# A minibinder against a Shewanella GFA family protein

The target, a GFA family protein from an unclassified Shewanella, or possibly one domain of it: MHQGSCLCGKIIFQIESEPVAVSNCHCNMCQKQHGAAFATYARFKRSQVNYLSGEDKLAVYQSSDNVQRKFCAGCGANIEWGYCSGEYAIWVAMALGLFDTKLVPETVKELHKDTQVSWWKSASEIT

The starting 63-residue minibinder: SVSDKLIEQVEKYLEENYPEVAKLLKKSPVRRHYLRIIANAVLEGEDPEKYIKIIEELLKELA

A model of the two together, with the target as the first chain:
């Protein structure tokens, strides 16, 4: 059981499953959207995500023909990344920083490292 | 914006009117965040009872 919320608290969700994958995405869009070196996402089935409050406060940015990025219209917190259609539309990626419960992945995949920033290194890369 | 004084007032209100929620919150690592959510509802004229009930259920799930 995992629980999360946006910065202002208008959006609150609960997820009864563990994530199927956790990833750090270093692509330029994630850097721009999050103002960060990368965005960390946990992937779940959409059917497992239960919005307890504020689903109507999700604003949507169509970042490509088949990708939507959803965020809180009130506070700007990034909430979801997902496909609009096709076989992968059953999945949703939730921004890991939203979780109010501990979520400790066994592994974290690194995506799009070819565009990673030059000003940040992981602890393993330092040592 | 949510002040430390308003958060203290919300916590006192919970101690007086929702003692079970207040007790669970004292043990929670996200106590201040949840108090701020309730305080934010008050500032925006939204019914804080809605958030108190949601937060109660979330805290009970972890208890």
């Amino acid at each position: 059981m995992h629980q999360g919320s946006c910065l202002c608290g208008k959006i609150i969700f609960q997820i009864e499953s563990e994530p199927v994958a956790v990833s750090n995405c270093h692509c330029n869009m994630c850097q721009k959207q999050h103002g960060a070196a990368f965005a960390t996402y946990a992937r779940f089935k959409r059917s497992q995500v239960n919005y307890l409050s504020g689903e109507d406060k999700l604003a949507v940015y169509q970042s490509s023909d088949n990708v939507q990025r959803k965020f809180c219209a009130g506070c700007g917190a990034n909430i979801e990344w997902g496909y609009c259609s096709g076989e992968y539309a059953i999945w949703v990626a939730m921004a890991l920083g939203l979780f109010d419960t501990k979520l400790v992945p066994e592994t974290v995949k690194e995506l799009h490292k070819d565009t990673q920033v030059s000003w940040w290194k992981s602890a393993s890369e330092i040592t | 914006s949510v002040s430390d004084k308003l958060i203290e007032q919300v916590e006192k209100y919970l101690e007086e009117n929702y003692p079970e929620v207040a007790k669970l919150l004292k043990k929670s690592p996200v106590r201040r965040h949840y108090l701020r959510i309730i305080a934010n509802a008050v500032l925006e004229g939204e019914d804080p009872e809605k958030y108190i009930k949601i937060i109660e259920e979330l805290l009970k799930e972890l208890a």

The target site comprised strand residues Gln3, Ser5, Ile12 to Gln14, Leu52 and Ser53, together with Met1, the loop from Cys6 to Lys10, and loop residues Asp100 and Thr101. All structures and binding effects here were computed rather than measured, and may be mistaken.

Each trial mutated the template, meaning the best binder so far. Mutated residues are the binder's, and the partners they touch are the target's.

## Helix 4

The first trial was L58I, in helix 4. The starting design had no reliable pose, so Leu58 had no assignable partners. In the model, the mutation appeared to leave the binder worse at binding. Its placement remained uncertain, leaving no contacts to explain why.

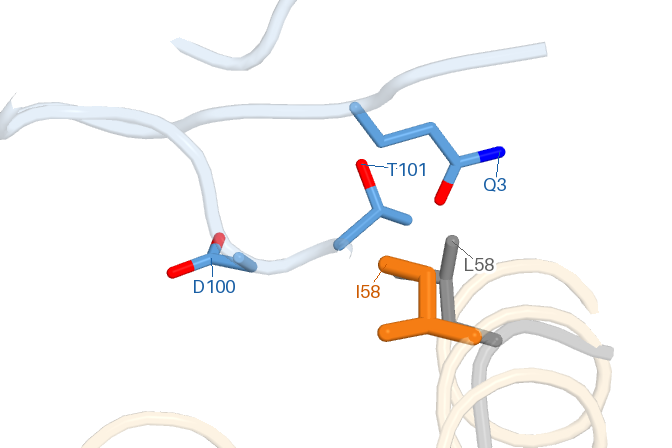
L58I near target Gln3, Asp100 and Thr101, with the old binder laid onto the new pose; the old side chain is gray, the new one orange and the target's residues blue. Dashes in these pictures mark polar contacts in a single prediction; some don't hold up in repeat predictions, and the text doesn't count them.

L58R put a positive charge at the same position. The predicted outcome was a loss of binding. Again no trustworthy pose emerged to account for it.

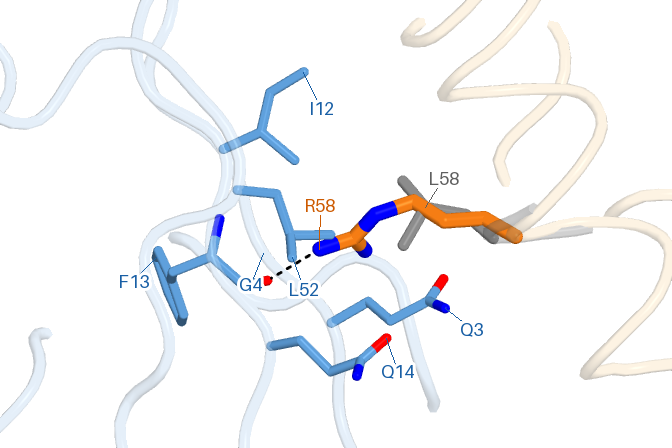
L58R with target Gln3, Ile12, Gln14 and Leu52.

Y51W enlarged an aromatic residue in helix 4 whose partners were likewise unknown. It was predicted to weaken binding. The pose stayed unresolved, and the starting design remained the template.

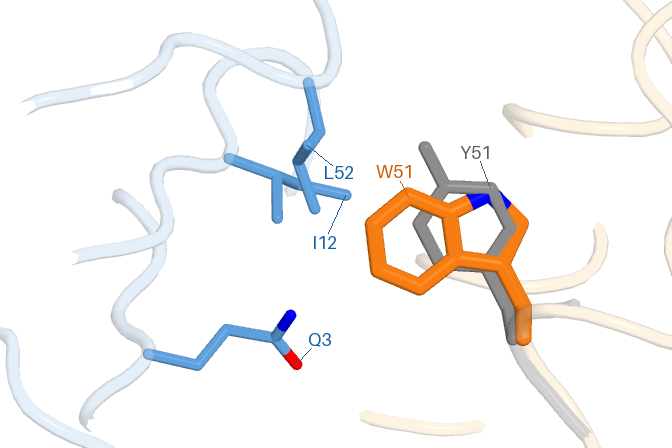
Y51W near target Gln3, Ile12 and Leu52, with the old binder laid onto the new pose.

## Helix 3 and the Cys6 loop

H33R replaced a histidine in helix 3, also without assignable contacts. The prediction was a far better binder, which became the template. The complex now had a well-defined pose. Arg33 hydrogen-bonded to Ser5 and the backbone of Cys6 and Leu7, and lay against Asp100 in a salt bridge. Arginine's reach and multiple hydrogen-bond donors probably let it tie together two segments far apart in the target's sequence.

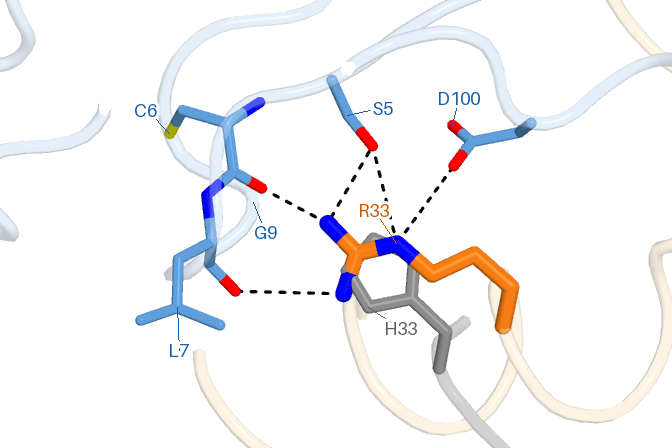
H33R with target Ser5, Cys6, Leu7 and Asp100.

Y34S shortened the neighbouring tyrosine, which hydrogen-bonded to Gln3 and rested on Asp100. Modelled binding fell far below the template's. Ser34 made no lasting contact with the target. Serine keeps a hydroxyl, but presumably needed the ring to carry it across the gap.

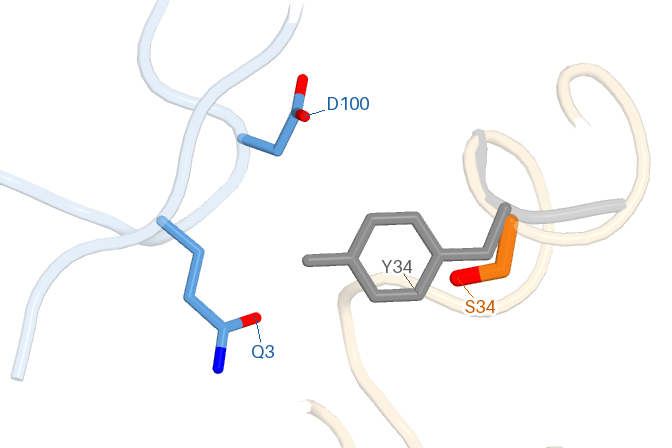
Y34S with target Gln3 and Asp100.

R33Y/I37L/I54Y changed the arginine and two isoleucines: Ile37 had sat against Gly9, and Ile54, in helix 4, against Ile12 and Leu52. The combination appeared to leave the modelled binder much worse at binding. It could no longer be placed reliably. Losing the arginine's network was a plausible cause, but the three mutations could not be separated.

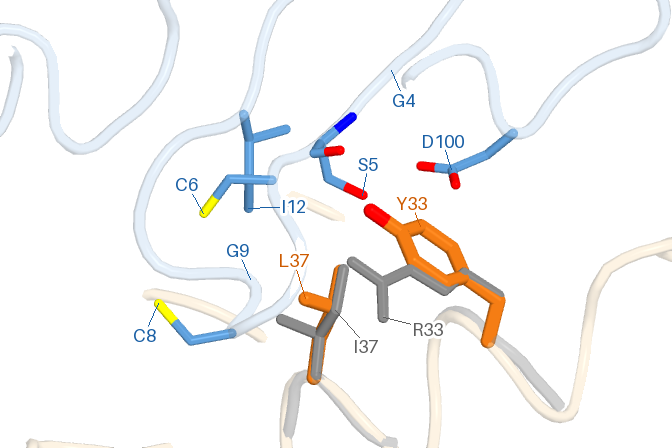
R33Y and I37L near target Ser5, Cys6, Gly9 and Asp100, with the variant laid onto the earlier design's pose.

E44R reversed the charge of a helix 3 glutamate that formed a salt bridge with Lys10. The computed outcome was a loss of binding. Arg44 hydrogen-bonded to the Cys8 backbone but pressed its positive charge close to Lys10, while the binder's Arg33 lost its bonds to Ser5, Cys6 and Leu7. Repulsion and the disturbed network probably outweighed the new bond.

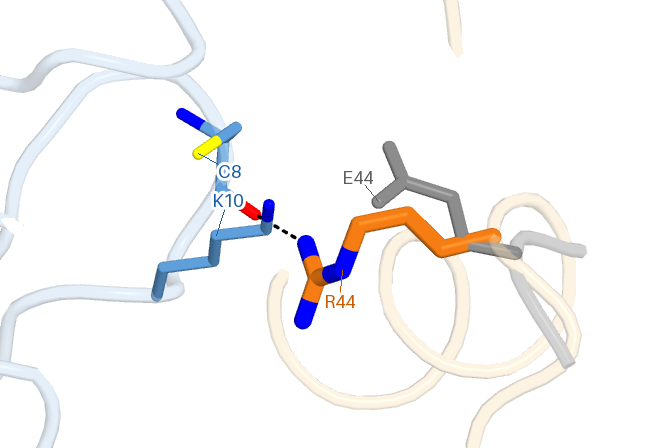
E44R with target Cys8 and Lys10.

E44I exchanged the same salt-bridging glutamate for a hydrophobic residue. It was predicted to weaken binding sharply. Ile44 only grazed Lys10. Both substitutions gave up the ion pair, and isoleucine perhaps cost more because it offered no polar contact in return.

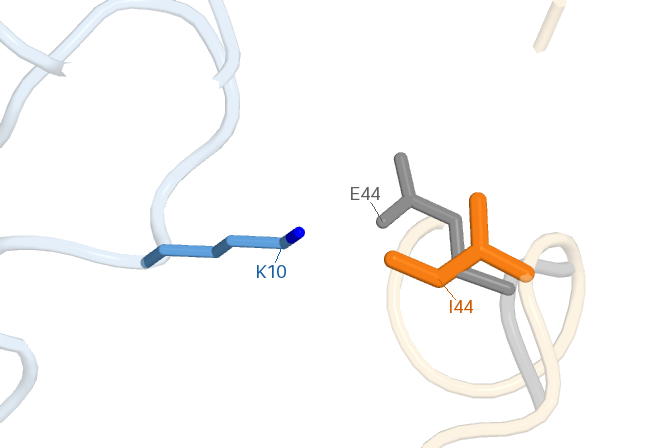
E44I with target Lys10.

## Ile12, the N-terminus and the periphery

Y51W was tried again, now on the Arg33 template, where Tyr51 lay against Ile12. The model gave a far worse binder, with no dependable pose. Tryptophan had now fared poorly in both backgrounds. Its larger ring may not have fitted, though no contacts could confirm this.

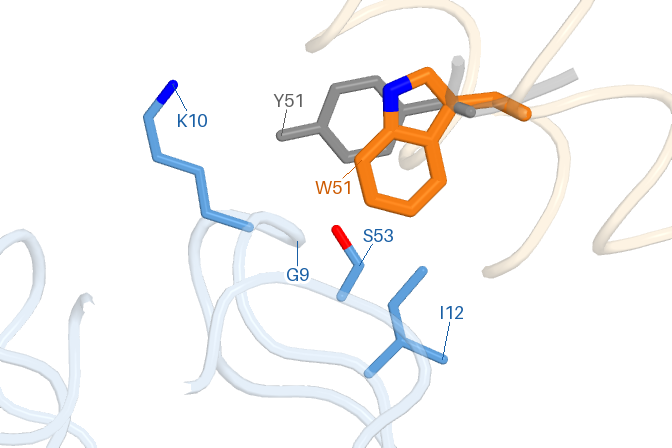
Y51W with target Gly9, Lys10, Ile12 and Ser53.

E61A trimmed a glutamate near the end of helix 4 that touched Met1. Predicted binding rose above the template's, and the mutation was kept. Ala61 still met Met1, and the binder's Val30 gained contact with Thr101. Alanine favors helices, and a small nonpolar group may have suited the methionine better than a carboxylate did.

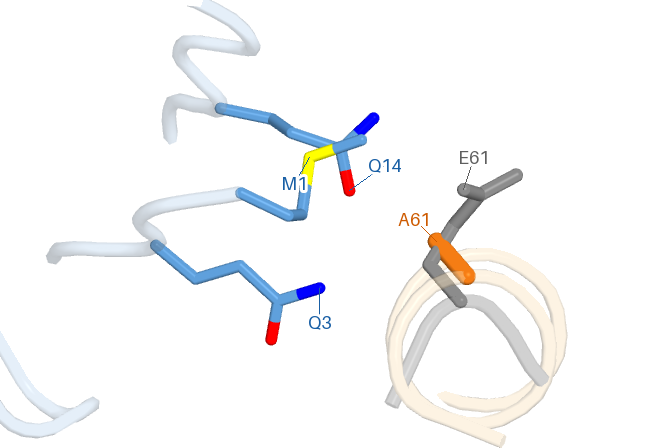
E61A with target Met1, Gln3 and Gln14.

K23R altered a helix 2 lysine with no persistent target contact. In the model, it left the binder about as good as before and was not kept. Arg23 also stayed clear of the target, so a swap that preserved the charge probably had little to affect.

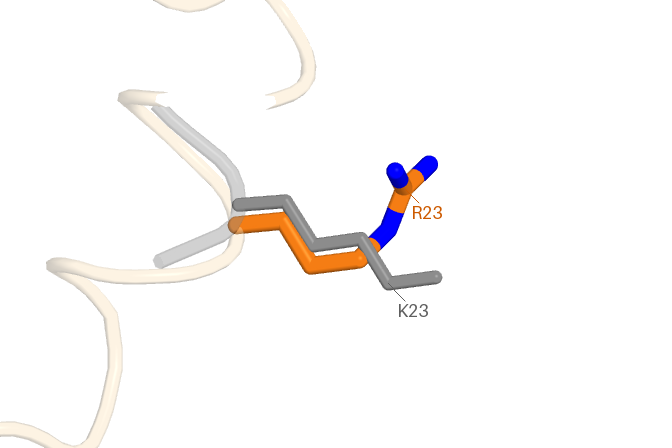
K23R, with no target residue close enough to be drawn.

V30T/Y34F/L62M made three conservative changes. Val30 had touched Asp100 and Thr101, Tyr34 had bonded to Gln3 and leaned on Asp100, and Leu62 had lain against Gln3 and Thr101. The predicted outcome was a large loss of binding. Thr30 retained only Asp100, Phe34 scarcely reached either partner, and Met62 kept both of leucine's. Together with Y34S, this suggested that position 34 needed both ring and hydroxyl, although Y34F was never tested alone.

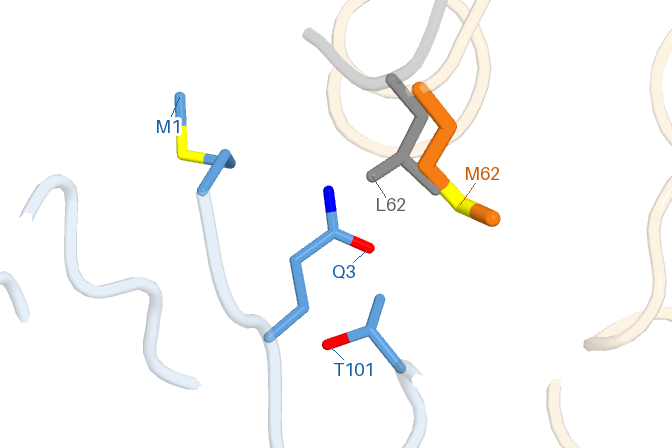
L62M with target Met1, Gln3 and Thr101.

N40R/E46D/L58M spanned helix 3, the following loop and helix 4. Asn40 had hydrogen-bonded to the Cys8 backbone and Glu46 had brushed Lys10, while Leu58 had contacted Gln3, Gln14 and Leu52, with a backbone hydrogen bond to Gln3. The set was predicted to improve binding, and all three joined the template.

Arg40 kept the Cys8 bond and lay along Cys8 and Lys10, despite the like charge, while Asp46 remained marginal. Met58 traded Gln14 for Ile12 and kept the other contacts. Elsewhere on the binder, Leu62 gained Met1, Val30 lost Asp100, and Glu44 lost its salt bridge, so that pair was evidently dispensable here. Better packing may have compensated, but no single mutation could be credited.

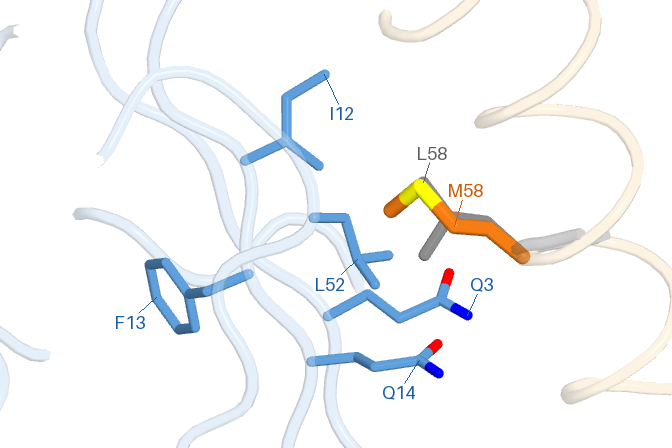
L58M with target Gln3, Ile12, Gln14 and Leu52.

## Around Ser5, Cys8 and the neighbouring strands

R33H restored the original histidine in place of the arginine linking Ser5, Cys6, Leu7 and Asp100. Computed binding fell below the template's. His33 bonded to Ser5 and touched Leu7, but lacked the backbone bonds and salt bridge, probably being too short and mostly uncharged. The binder's Tyr34 switched its hydrogen bond from Gln3 to Asp100, and Glu44 regained Lys10, without making up the difference.

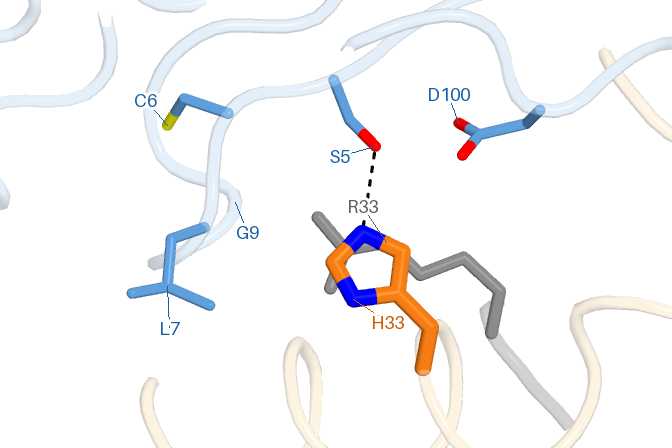
R33H with target Ser5, Cys6, Leu7 and Asp100.

I54M replaced the branched residue seated on Ile12 and Leu52. It appeared to leave the modelled binder worse at binding. Met54 kept both partners and added Ser53, while the binder's Ala61 lost Met1. The contacts did not clearly explain the decline, though a flexible chain generally costs more to immobilize.

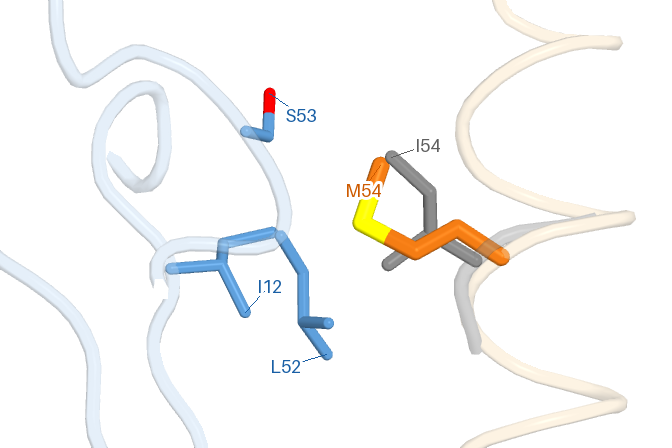
I54M with target Ile12, Leu52 and Ser53.

R33Q put a neutral amide in place of the arginine bridging the Cys6 loop and Asp100. The expected outcome was a large loss of binding. Gln33 bonded to Ser5 and touched Asp100, but made neither the salt bridge nor the backbone bonds. As with histidine, reaching Ser5 was apparently not enough.

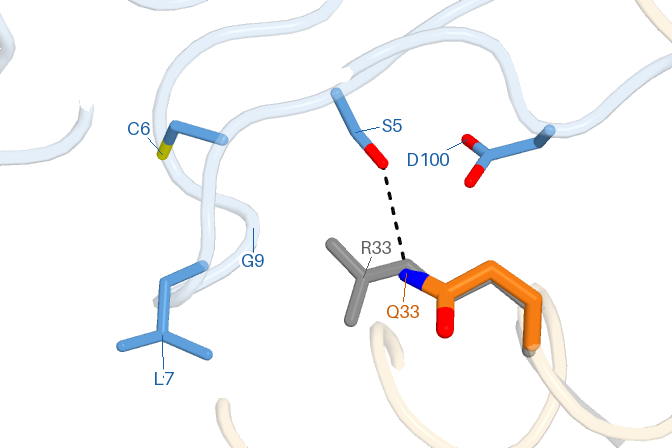
R33Q with target Ser5, Cys6, Leu7 and Asp100.

I37F/A61R/L62Q came next. In this template Ile37 only skimmed Ser5, Gly9 and Ile12, Ala61 touched Met1, and Leu62 lay against Met1, Gln3 and Thr101. The trio was predicted to weaken binding greatly. Phe37 covered Ser5, Cys8 and Gly9, Arg61 added Gln14 and a salt bridge to Glu16, and Gln62 bonded to Gln3 but lost Met1. The binder's Arg33 lost its bonds to Ser5 and Cys6, which may have outweighed the additions, though no mutation could be singled out.

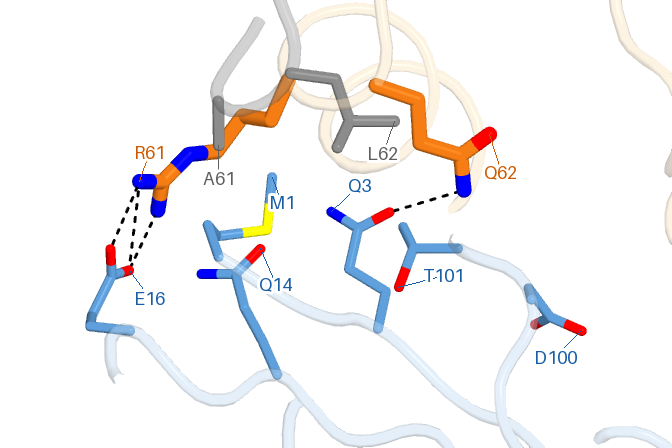
L62Q and A61R with target Met1, Gln3, Gln14, Glu16 and Thr101.

I37Y placed an aromatic ring at the same lightly engaged isoleucine, with no other change. The prediction was a worse binder. Tyr37 covered Ser5, Cys8 and Gly9 and hydrogen-bonded to Ser5 and the Cys6 backbone, the very bonds that the binder's Arg33 lost. Since the variant carrying Phe37 lost them too, a ring here probably crowded the arginine.

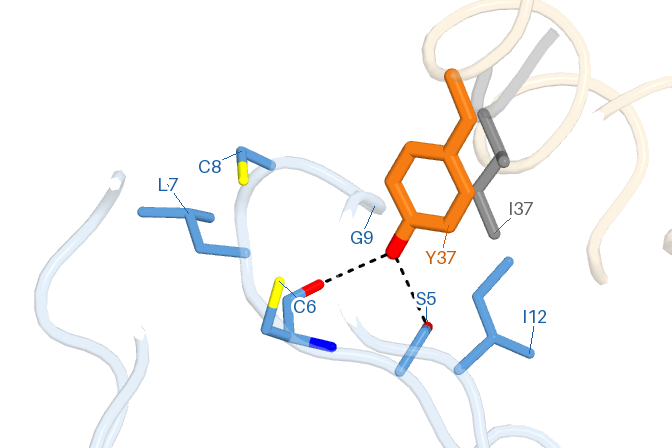
I37Y with target Ser5, Cys6, Cys8 and Gly9.

R40W replaced the arginine that bonded to the Cys8 backbone and lay beside Lys10. Predicted binding dropped far below the template's. Trp40 touched only Cys8, without the hydrogen bond, although the binder's Glu44 and Asp46 both formed salt bridges with Lys10. Asparagine and arginine had each made that backbone bond, suggesting that it mattered more than bulk or nearby ion pairs.

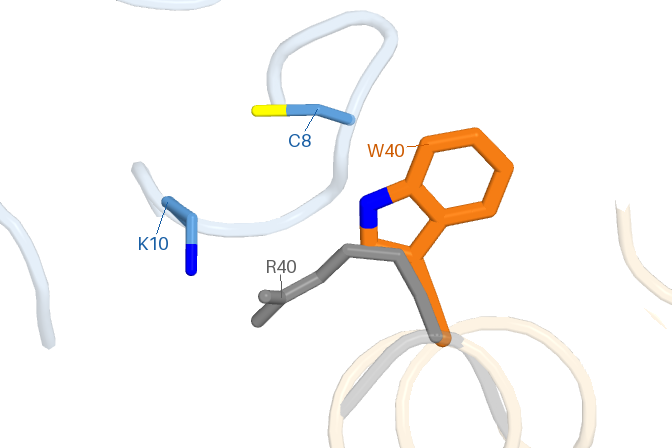
R40W with target Cys8 and Lys10.

## What the target wants from a binder

The best design carried H33R/N40R/E46D/L58M/E61A, had a confidently modelled interface, and was predicted to bind far better than the start: SVSDKLIEQVEKYLEENYPEVAKLLKKSPVRRRYLRIIARAVLEGDDPEKYIKIIEEMLKALA

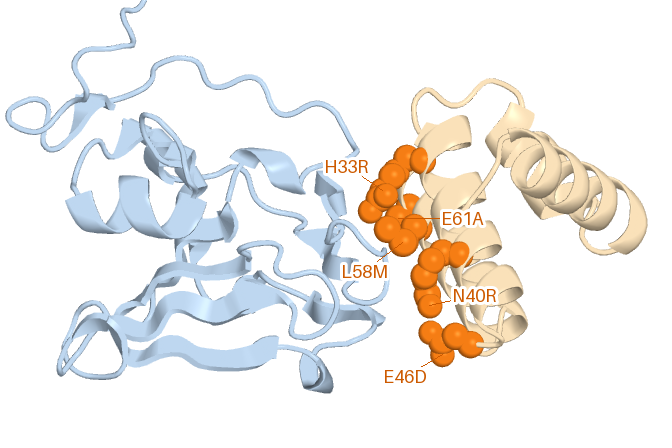
The final complex, with the target pale blue, the binder pale orange and side chains that differ from the start as orange spheres.

The predictions favored a polar face on helix 3. Its clearest preference was arginine at binder position 33, joining the target's Ser5 and Cys6 loop to Asp100. Position 34 favored tyrosine, reaching Gln3, and position 40 a hydrogen-bond donor for the Cys8 backbone. Glutamate was preferred at 44, near the target's Lys10, even though its salt bridge did not persist.

On helix 4, the predictions favored mostly nonpolar packing. The binder's Tyr51, Ile54 and Met58 covered the target's Ile12, with the latter two also on Leu52, while Ala61 and Leu62 met Met1. Alanine at 61 was supported by a single mutation, whereas Met58, like Arg40 and Asp46, entered only in combination.

The models argued against shortening binder residues 33 or 34, an aromatic ring at 37, tryptophan at 40 or 51, arginine or isoleucine at 44, and methionine at 54. Extra contacts did not improve predicted binding when they came at the expense of the Arg33 network.